# Mutations in a nanobody against a DUF1330 domain-containing protein

The target was a DUF1330 domain-containing protein from Mycobacteriaceae.

Target sequence: MTELPDISGALNDFPADAPVQMVNLLKFKEPDGLDSYLQYGAGVAPLLERAGAKVRYGGSMPAVLLGEEAKPWWDVILIVEYPTPAAFLEMVTSEEYAAVHVHRAAALERGELIATSNWPLTA

Starting nanobody, numbered sequentially along the chain: QVQLQESGGGLVQAGGSLRLSCAVSGSDFNFAKEDWYRQAPGKQRELVASLILGRRTNYADSVKGRFTITRDNAKNTVYLQMNSLKPEDTAVYYCHALQFVFVTGAWTEEYWGQGTQVTVSS

Folding the sequences together gives this model.
Amino acid sequence: MTELPDISGALNDFPADAPVQMVNLLKFKEPDGLDSYLQYGAGVAPLLERAGAKVRYGGSMPAVLLGEEAKPWWDVILIVEYPTPAAFLEMVTSEEYAAVHVHRAAALERGELIATSNWPLTA
Amino acid sequence: QVQLQESGGGLVQAGGSLRLSCAVSGSDFNFAKEDWYRQAPGKQRELVASLILGRRTNYADSVKGRFTITRDNAKNTVYLQMNSLKPEDTAVYYCHALQFVFVTGAWTEEYWGQGTQVTVSS
Repeated sequence: MTELPDISGALNDFPADAPVQMVNLLKFKEPDGLDSYLQYGAGVAPLLERAGAKVRYGGSMPAVLLGEEAKPWWDVILIVEYPTPAAFLEMVTSEEYAAVHVHRAAALERGELIATSNWPLTA
Repeated sequence: QVQLQESGGGLVQAGGSLRLSCAVSGSDFNFAKEDWYRQAPGKQRELVASLILGRRTNYADSVKGRFTITRDNAKNTVYLQMNSLKPEDTAVYYCHALQFVFVTGAWTEEYWGQGTQVTVSS
């Protein structure tokens, strides 16, 4: 079994003093997966605030307009910005996070967490 | 202010059909979950049908194959089509919604309608 990428190692290539945007692609279990995810959300909200993280985008009802698949595999996209990769790592390795993460794990049929770096866009 | 208003209830003979409507006002946002609940006299309120993230549906075992939840985005209205009605379907039916919010300390807000009576005579 191939292990998922080492979270710490995968973030080594990201600038240490710049924000990182975490793309969550989420497919919820039937029938109660969304309810479990909302329980996770309630528990993680104060941890996100303490980490300085911000939810930048949430979307649902994806449709493929161009692509090879007839429909997307995921239900929801959430983009959460952390002020640094270290802020993310401190949160997700904490005991407080482990206590709420069980609800995220119980919620998902499939999930991907993808780190990205922002393009320098100006107003 | 978000408001949910049910309509379409009434008296119907067993085996008949009704369509309930839940008109949503005061919101431009998609809801995480839109549900119908019902409560018969002396019983706890129970979930009947859910529309999850605008696409997936879930039903109580007692109504599977008879009830269908749908949404009309142009009218901002959720429907419950109830077919093959039985006397045990008699209840007040409530529209319910969970809205995503991303404010300090909360991820969702919950809204309830006032209810509409459905009575199925034998």

All structures and outcomes described here were computed, and none was measured.

## Arg55 to Leu and Phe100 to Met

Binder Arg55, in CDR2, hydrogen-bonded to the backbone of target Met61 and Pro62 and lay against Met61. Binder Phe100, in CDR3, grazed target Leu34 and Leu38. The candidate with both mutations was predicted to bind far more weakly than the starting design. It could not be placed reliably on the target. Leucine's side chain cannot donate hydrogen bonds, which may have contributed.

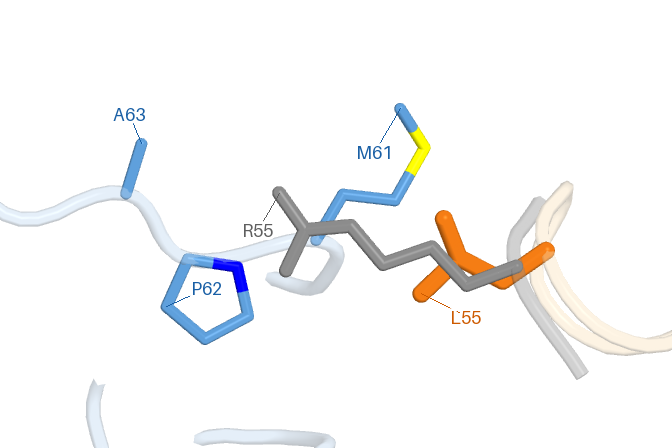
Arg55 to Leu, with the old side chain gray, the new one orange, and target Met61, Pro62 and Ala63 blue. The close-ups each come from a single predicted structure, whose polar contacts are dashed; some don't hold up in repeat predictions, and the text doesn't count them.

## Asn58 to Met, Leu98 to Gly and Thr104 to Ser

Binder Asn58 (CDR2), Leu98 and Thr104 (both CDR3) lightly touched target Pro31, Leu38 and Glu49, respectively. Taken together, the mutations appeared to strongly disfavor predicted binding. No dependable binding mode emerged. The marginal original contacts did not explain this, although glycine might have loosened the base of CDR3.

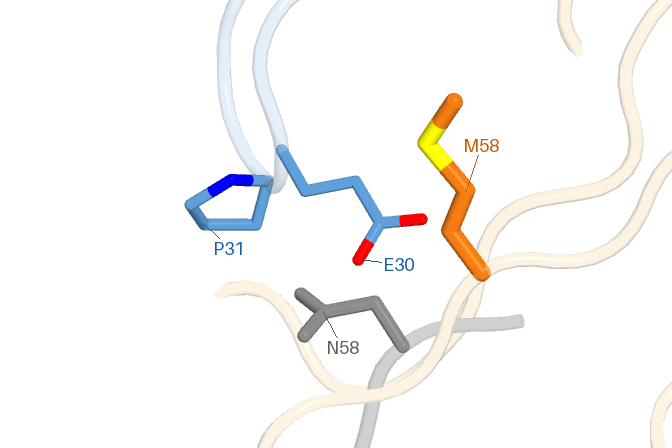
Asn58 to Met beside target Glu30 and Pro31.

## Leu98 to Thr and Ala106 to Ser

In the binder's CDR3, Leu98 skimmed target Leu38, while Ala106 had no persistent partner. Owing to the two mutations, the modelled complex strengthened, and this candidate became the best design so far.

Thr98 and Ser106 only brushed target Leu38 and Ala45, respectively. New packing arose nearby, with binder Phe100 against target Leu34, Thr104 against target Glu49, and Trp107 against target Ala45. The pair may therefore have worked indirectly, by seating the loop better.

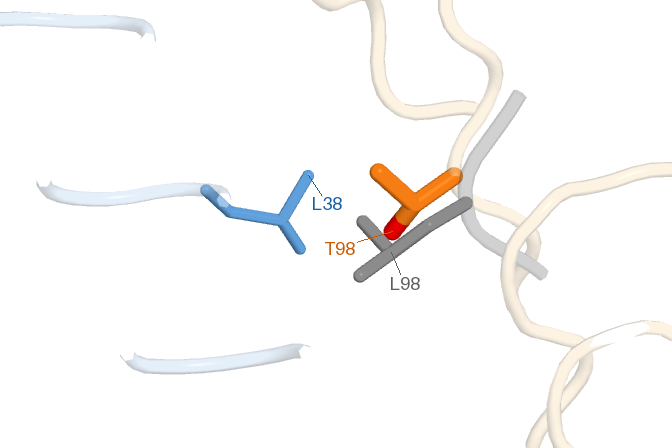
Leu98 to Thr beside target Leu38.

## Lys33 to Gly, Leu53 to Phe and Phe100 to Met

Binder Lys33, in CDR1, formed a salt bridge with target Asp35. Leu53, in CDR2, sat against target Phe28, Leu34, Asp75 and Val76, and Phe100 against target Leu34, Tyr37 and Leu38. This candidate was expected to bind much more weakly than the best design so far. Its position on the target was uncertain. The lost charge pair and the reshaped hydrophobic side chains were all plausible causes.

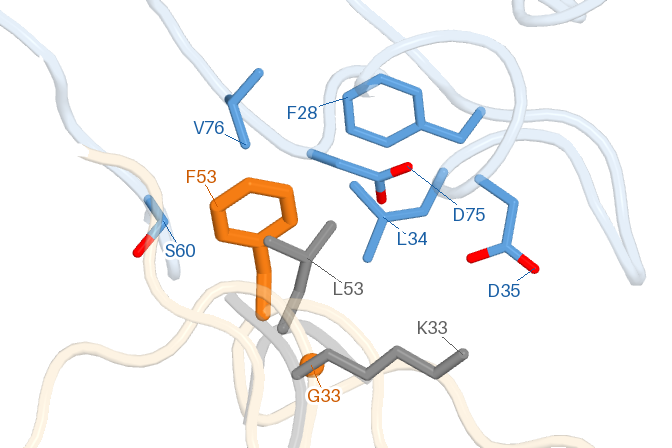
Leu53 to Phe and Lys33 to Gly near target Phe28, Leu34, Asp35 and Val76.

## Phe100 to Tyr and Phe102 to Met

Binder Phe100 rested on the helical target residues Leu34, Tyr37 and Leu38, and binder Phe102 on the target's strand residues Val55 and Leu78. As a pair, the mutations were predicted to disfavor binding heavily. No trustworthy pose was found. An added hydroxyl, or a flexible chain replacing a rigid ring, may have suited these hydrophobic surfaces poorly.

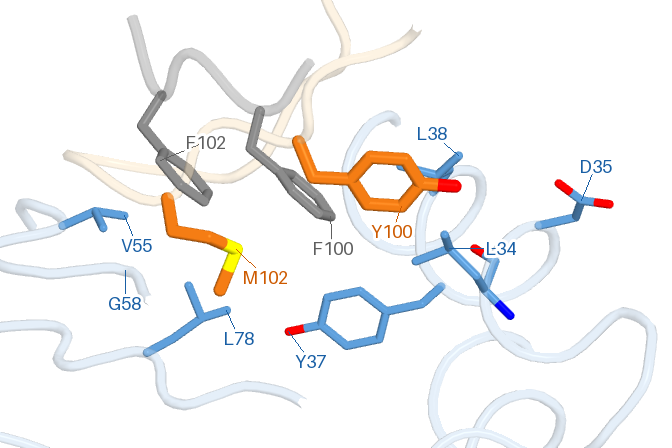
Phe100 to Tyr and Phe102 to Met, overlaid on the earlier design's pose, with target Leu34, Tyr37, Leu38, Val55 and Leu78.

## Arg55 to Ile and Ser106 to Phe

Binder Arg55 hydrogen-bonded to the target backbone at Met61 and Pro62, and Ser106 just reached target Ala45. With these mutations, the computed complex weakened greatly. Its geometry was unresolved, so the cost could have come from lost hydrogen bonds, added bulk in CDR3, or both.

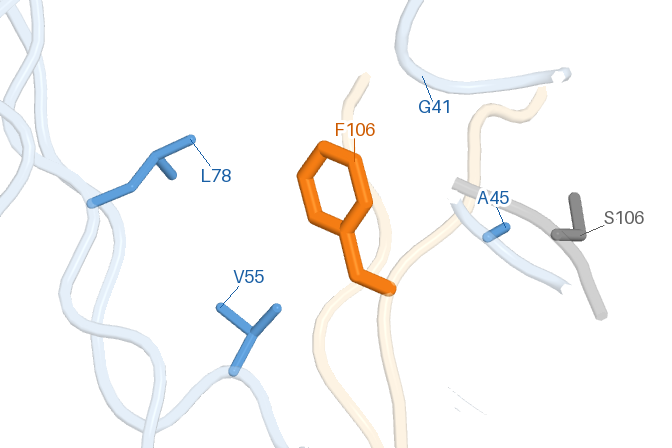
Ser106 to Phe, overlaid on the earlier design's pose, with target Gly41, Ala45, Val55 and Leu78.

## Leu53 to Val and Phe102 to Val

Binder Leu53 contacted target Phe28, Leu34, Asp75 and Val76, while Phe102 covered target Val55 and Leu78. Predicted binding for this candidate was far weaker than for the best design so far.

Val53 no longer reached target Asp75, and Val102 kept only target Val55. Binder Phe100 also lost its packing with target Leu34, as did Trp107 with target Tyr37. Binder Arg56 gained a salt bridge to target Asp75, and Trp107 met target Ala42, but these gains apparently could not offset the thinner hydrophobic packing.

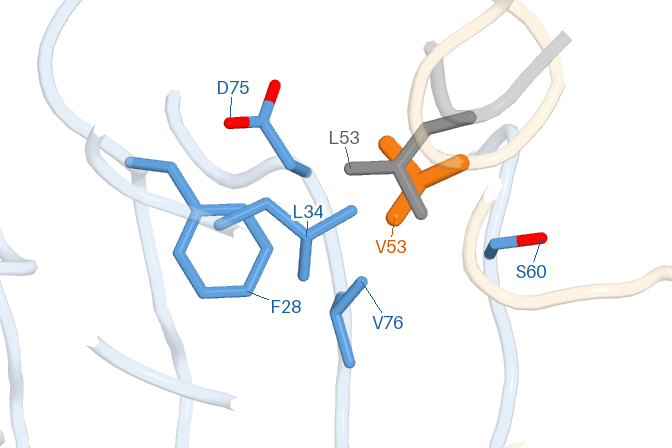
Leu53 to Val among target Phe28, Leu34, Asp75 and Val76.

## Arg55 to Tyr and Phe102 to Ile

Binder Arg55 engaged the target backbone at Met61 and Pro62, and Phe102 lay on target Val55 and Leu78. Together, the mutations appeared to disfavor modelled binding sharply. New contacts could not be assigned with confidence. Isoleucine preserved hydrophobicity but not the flat ring, which may have mattered, as may the loss of arginine.

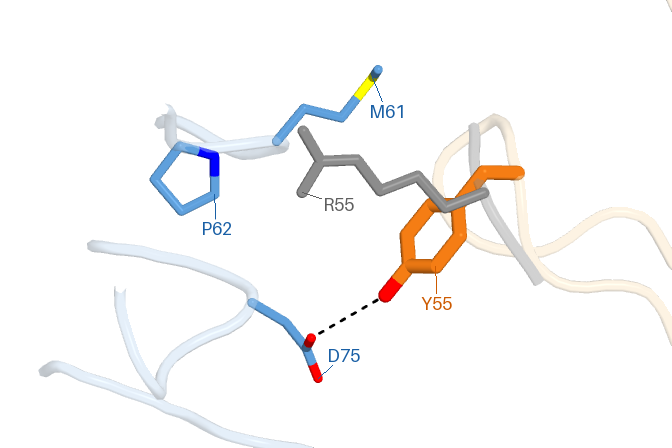
Arg55 to Tyr near target Met61, Pro62 and Asp75.

## Ala32 to Ser, Gly54 to Asn and Gly105 to Met

Binder Ala32 (CDR1) had glancing contact with target Leu34, Gly54 (CDR2) with target Met61, and Gly105 (CDR3) with target Ala45 and Glu49. The mutations left the predicted complex much weaker. It had no well-defined arrangement, and the old contacts offered little explanation. Replacing the glycines with these particular residues may have altered the loops' shapes.

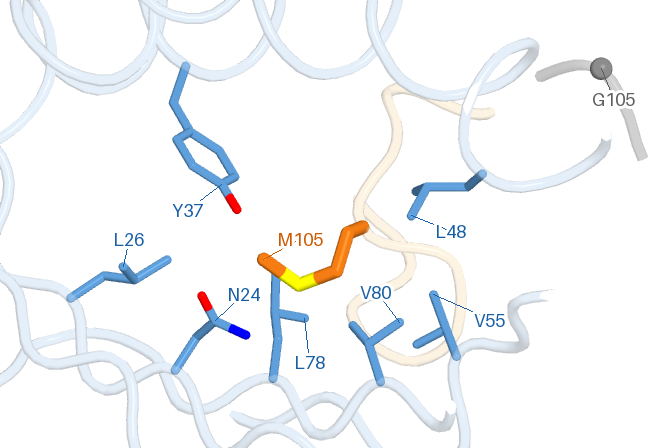
Gly105 to Met, overlaid on the earlier design's pose, with target Tyr37, Leu48, Val55 and Leu78.

## Leu53 to Ser, Gly105 to Glu and Trp107 to Thr

Binder Leu53 occupied the patch around target Phe28, Leu34 and Val76, and Gly105 bordered target Ala45 and Glu49. Binder Trp107 stretched along target Tyr37, Gly41, Val44, Ala45 and Leu48. This candidate was computed to bind far more weakly than the best design so far. It found no convincing placement. Small polar residues probably could not replace the leucine and tryptophan, and Glu105 may have been repelled by target Glu49.

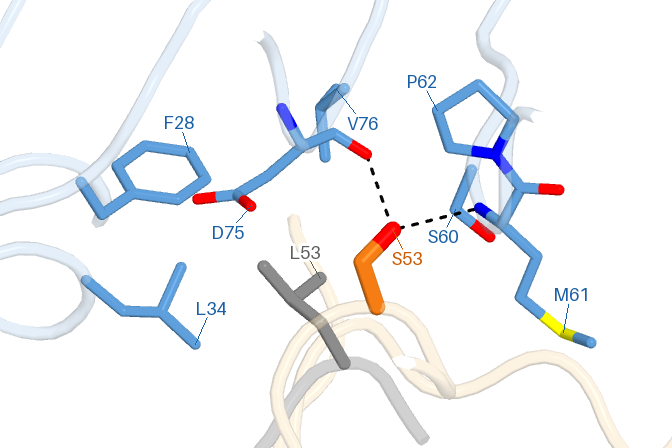
Leu53 to Ser among target Phe28, Leu34, Asp75 and Val76.

## Arg56 to Ser and Thr108 to Val

Binder Arg56, in CDR2, leaned on target Glu30 and formed a salt bridge with it. Thr108, in CDR3, grazed target Leu38. Taken as a pair, the mutations appeared to favor predicted binding, and both were carried forward.

Ser56 hydrogen-bonded to target Glu30, and Val108 packed against target Leu38. Serine thus kept a polar link with a shorter, less flexible side chain. Valine exchanged threonine's hydroxyl for a methyl group, probably a better match for leucine, although neither mutation was tested alone.

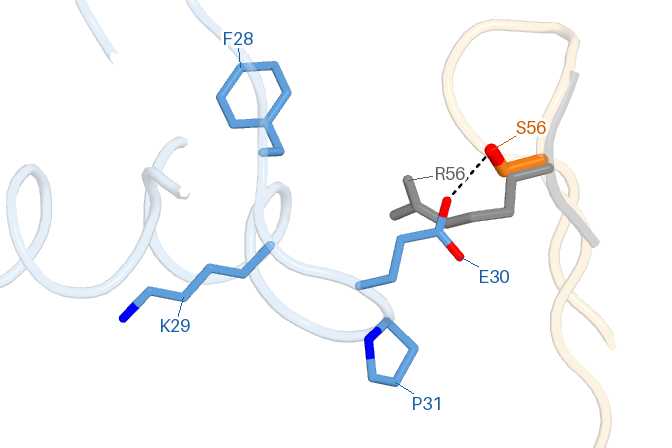
Arg56 to Ser beside target Phe28, Lys29, Glu30 and Pro31.

## Leu53 to Phe and Val108 to Ser

Binder Leu53 now nestled against target Phe28, Leu34 and Val76, and Val108 against target Leu38. Owing to these mutations, the modelled complex weakened considerably.

Phe53 kept the leucine's partners and added target Ser60, whereas Ser108 scarcely reached target Leu38. Extra contact was thus no guarantee of a better fit. The ring may have crowded its site, and serine gave up nonpolar packing.

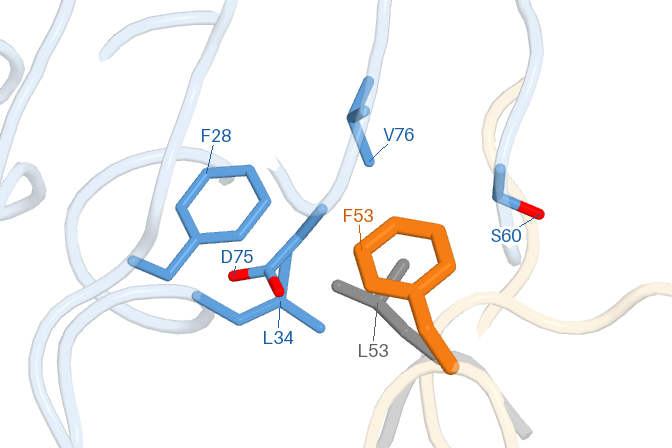
Leu53 to Phe among target Phe28, Leu34, Ser60 and Val76.

## Leu53 to Tyr, Phe102 to Pro and Gly105 to Ala

Binder Leu53 met target Phe28, Leu34 and Val76, Phe102 met target Val55 and Leu78, and Gly105 skirted target Ala45 and Glu49. The candidate's expected binding fell far below that of the best design so far. No reliable structure of the complex resulted. Tyrosine may have been too bulky at position 53, while proline at 102 removed an aromatic surface and constrained the backbone.

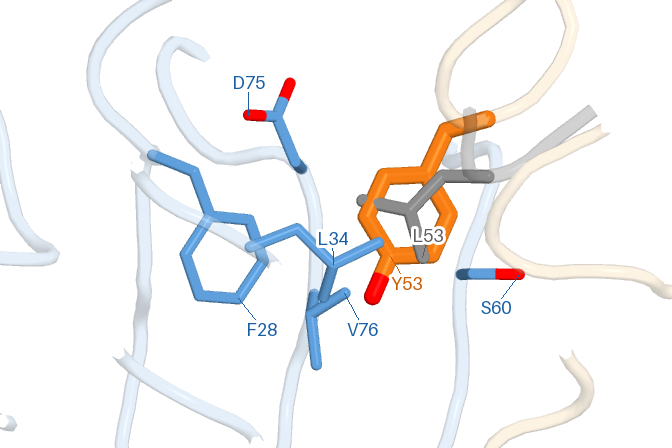
Leu53 to Tyr among target Phe28, Leu34, Ser60 and Val76.

## Ile52 to Phe and Phe102 to Tyr

Binder Ile52, in CDR2, rested on target Leu34, and Phe102 on target Val55 and Leu78. In combination, the mutations were predicted to disfavor binding strongly. The binding mode remained uncertain. One possible cause was the tyrosine hydroxyl, which would be costly to bury among nonpolar side chains.

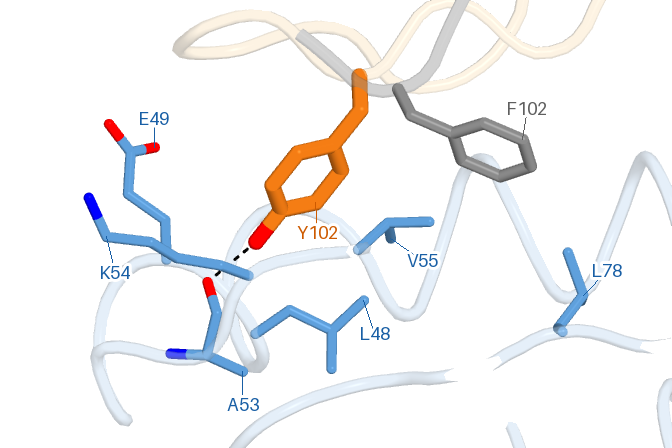
Phe102 to Tyr near target Leu48, Glu49, Val55 and Leu78.

## Lys33 to Arg and Asn58 to Tyr

Binder Lys33 paired with target Asp35, and Asn58 lay against target Pro31. With the two mutations, the computed complex became much weaker.

Arg33 retained the salt bridge and Tyr58 the contact with the proline, but binder Trp107 lost its packing with target Tyr37 and Leu78. The larger side chains may have shifted the nanobody enough to disturb CDR3.

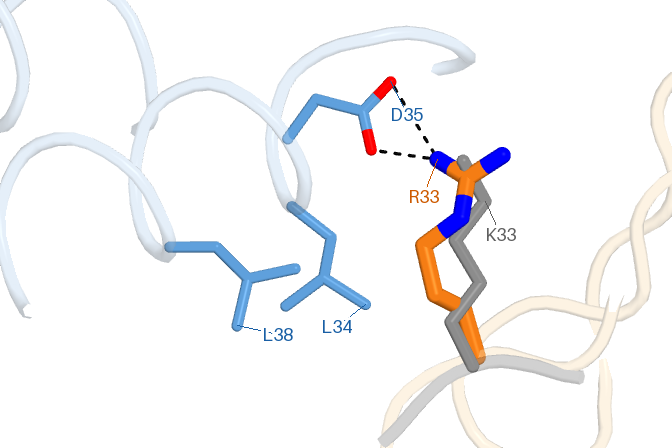
Lys33 to Arg beside target Leu34, Asp35 and Leu38.

## Leu53 to Phe, Thr98 to Gly and Phe102 to Ser

Binder Leu53 contacted target Phe28, Leu34 and Val76, Thr98 by now rested on target Leu38, and Phe102 covered target Val55 and Leu78. This candidate was predicted to bind far less tightly than the best design so far. It could not be positioned with confidence. Glycine and serine probably stripped packing from CDR3, and phenylalanine may again have fitted position 53 poorly.

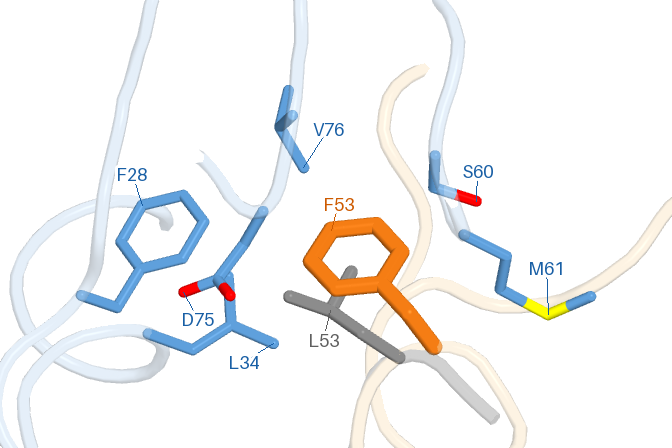
Leu53 to Phe near target Phe28, Leu34, Met61 and Val76.

## Ala32 to Leu and Gly105 to Ala

Binder Ala32 lightly touched target Leu34, as Gly105 did target Ala45 and Glu49. Taken together, the mutations appeared to disfavor predicted binding, though less severely than in the other rejected candidates.

Leu32 only brushed target Leu34 and Leu38, and Ala105 target Ala42, Ala45 and Pro46. Binder Arg55 lost its hydrogen bonds to target Met61 and Pro62, along with its packing against Met61. The faint new contacts probably did not repay that loss.

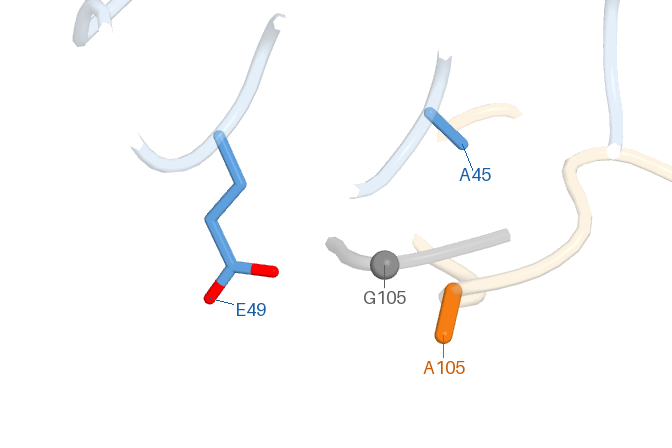
Gly105 to Ala beside target Ala45 and Glu49.

## Ile52 to Phe, Gly54 to Arg and Gly105 to Pro

Binder Ile52 sat on target Leu34, while Gly54 grazed target Met61 and Gly105 grazed target Ala45 and Glu49. Owing to the three mutations, the modelled complex strengthened, and all were kept.

Phe52 spread across target Pro31, Asp32, Leu34 and Asp35. Arg54 packed against target Met61, while binder Arg55 lost its packing and hydrogen bond with that residue. Pro105 made light contact with target Ala42, Ala45 and Pro46. Broader CDR2 packing and a stiffer CDR3 may both have helped. Because Phe52 was accommodated here, Tyr102 became the likelier cause of the earlier loss when those two were combined.

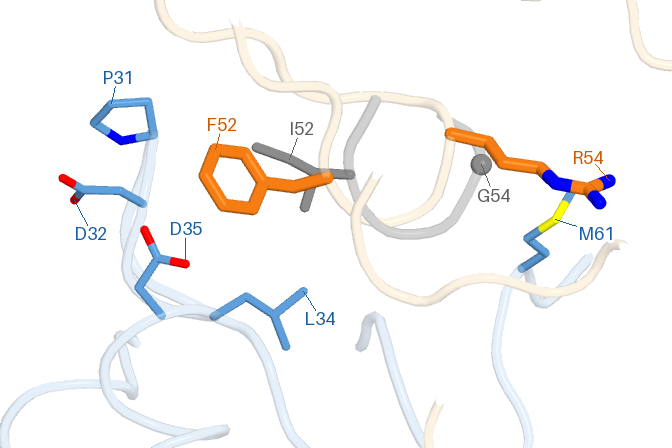
Ile52 to Phe and Gly54 to Arg with target Pro31, Asp32, Leu34, Asp35 and Met61.

## The final design

The last candidate was the best overall and was predicted to bind far better than the starting nanobody. It carried Ile52 to Phe, Gly54 to Arg, Arg56 to Ser, Leu98 to Thr, Gly105 to Pro, Ala106 to Ser and Thr108 to Val.

Final sequence: QVQLQESGGGLVQAGGSLRLSCAVSGSDFNFAKEDWYRQAPGKQRELVASLFLRRSTNYADSVKGRFTITRDNAKNTVYLQMNSLKPEDTAVYYCHATQFVFVTPSWVEEYWGQGTQVTVSS

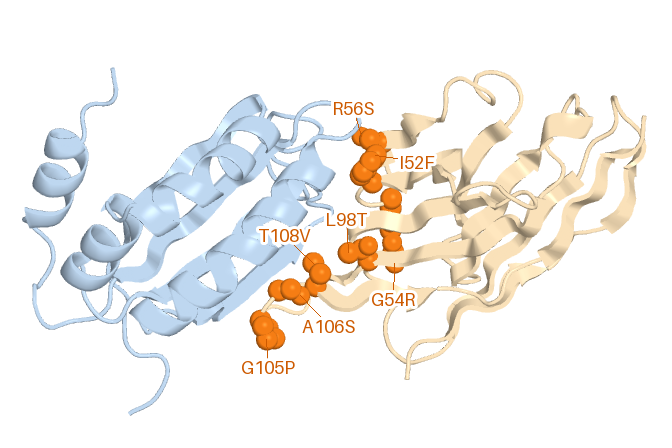
The final complex, with the target pale blue, the binder pale orange, and side chains that differ from the start as orange spheres.

## What the predictions favored

The predictions favored a largely hydrophobic interface, which was confidently modelled in the final design. Aromatic CDR3 residues carried much of it. Binder Phe100 lay on target Leu34, Tyr37 and Leu38, Phe102 on target Val55 and Leu78, and Trp107 bridged those strand residues and the target's helical surface from Tyr37 to Leu48. In CDR2, the preferred residues were phenylalanine at 52, over target Leu34 and its neighbors, and leucine at 53, against target Phe28, Leu34 and Val76.

Around this core, the favored binder paired Lys33 with target Asp35, Ser56 with target Glu30, Asn58 with target Pro31, and Arg54 with target Met61. Compact side chains at binder positions 98, 106 and 108 appeared to suit the helical surface.

Every candidate that replaced binder Lys33, Leu53, Arg55, Asn58, Phe100, Phe102 or Trp107 was predicted to be far worse, although Arg55 was not among the main final contacts. Since mutations always came in groups, each individual preference remained an inference. Within that limit, the predictions argued against glycine at 98, against making Leu53 larger or smaller, and against trading the aromatic residues at 100, 102 and 107 for smaller, more flexible or more polar ones.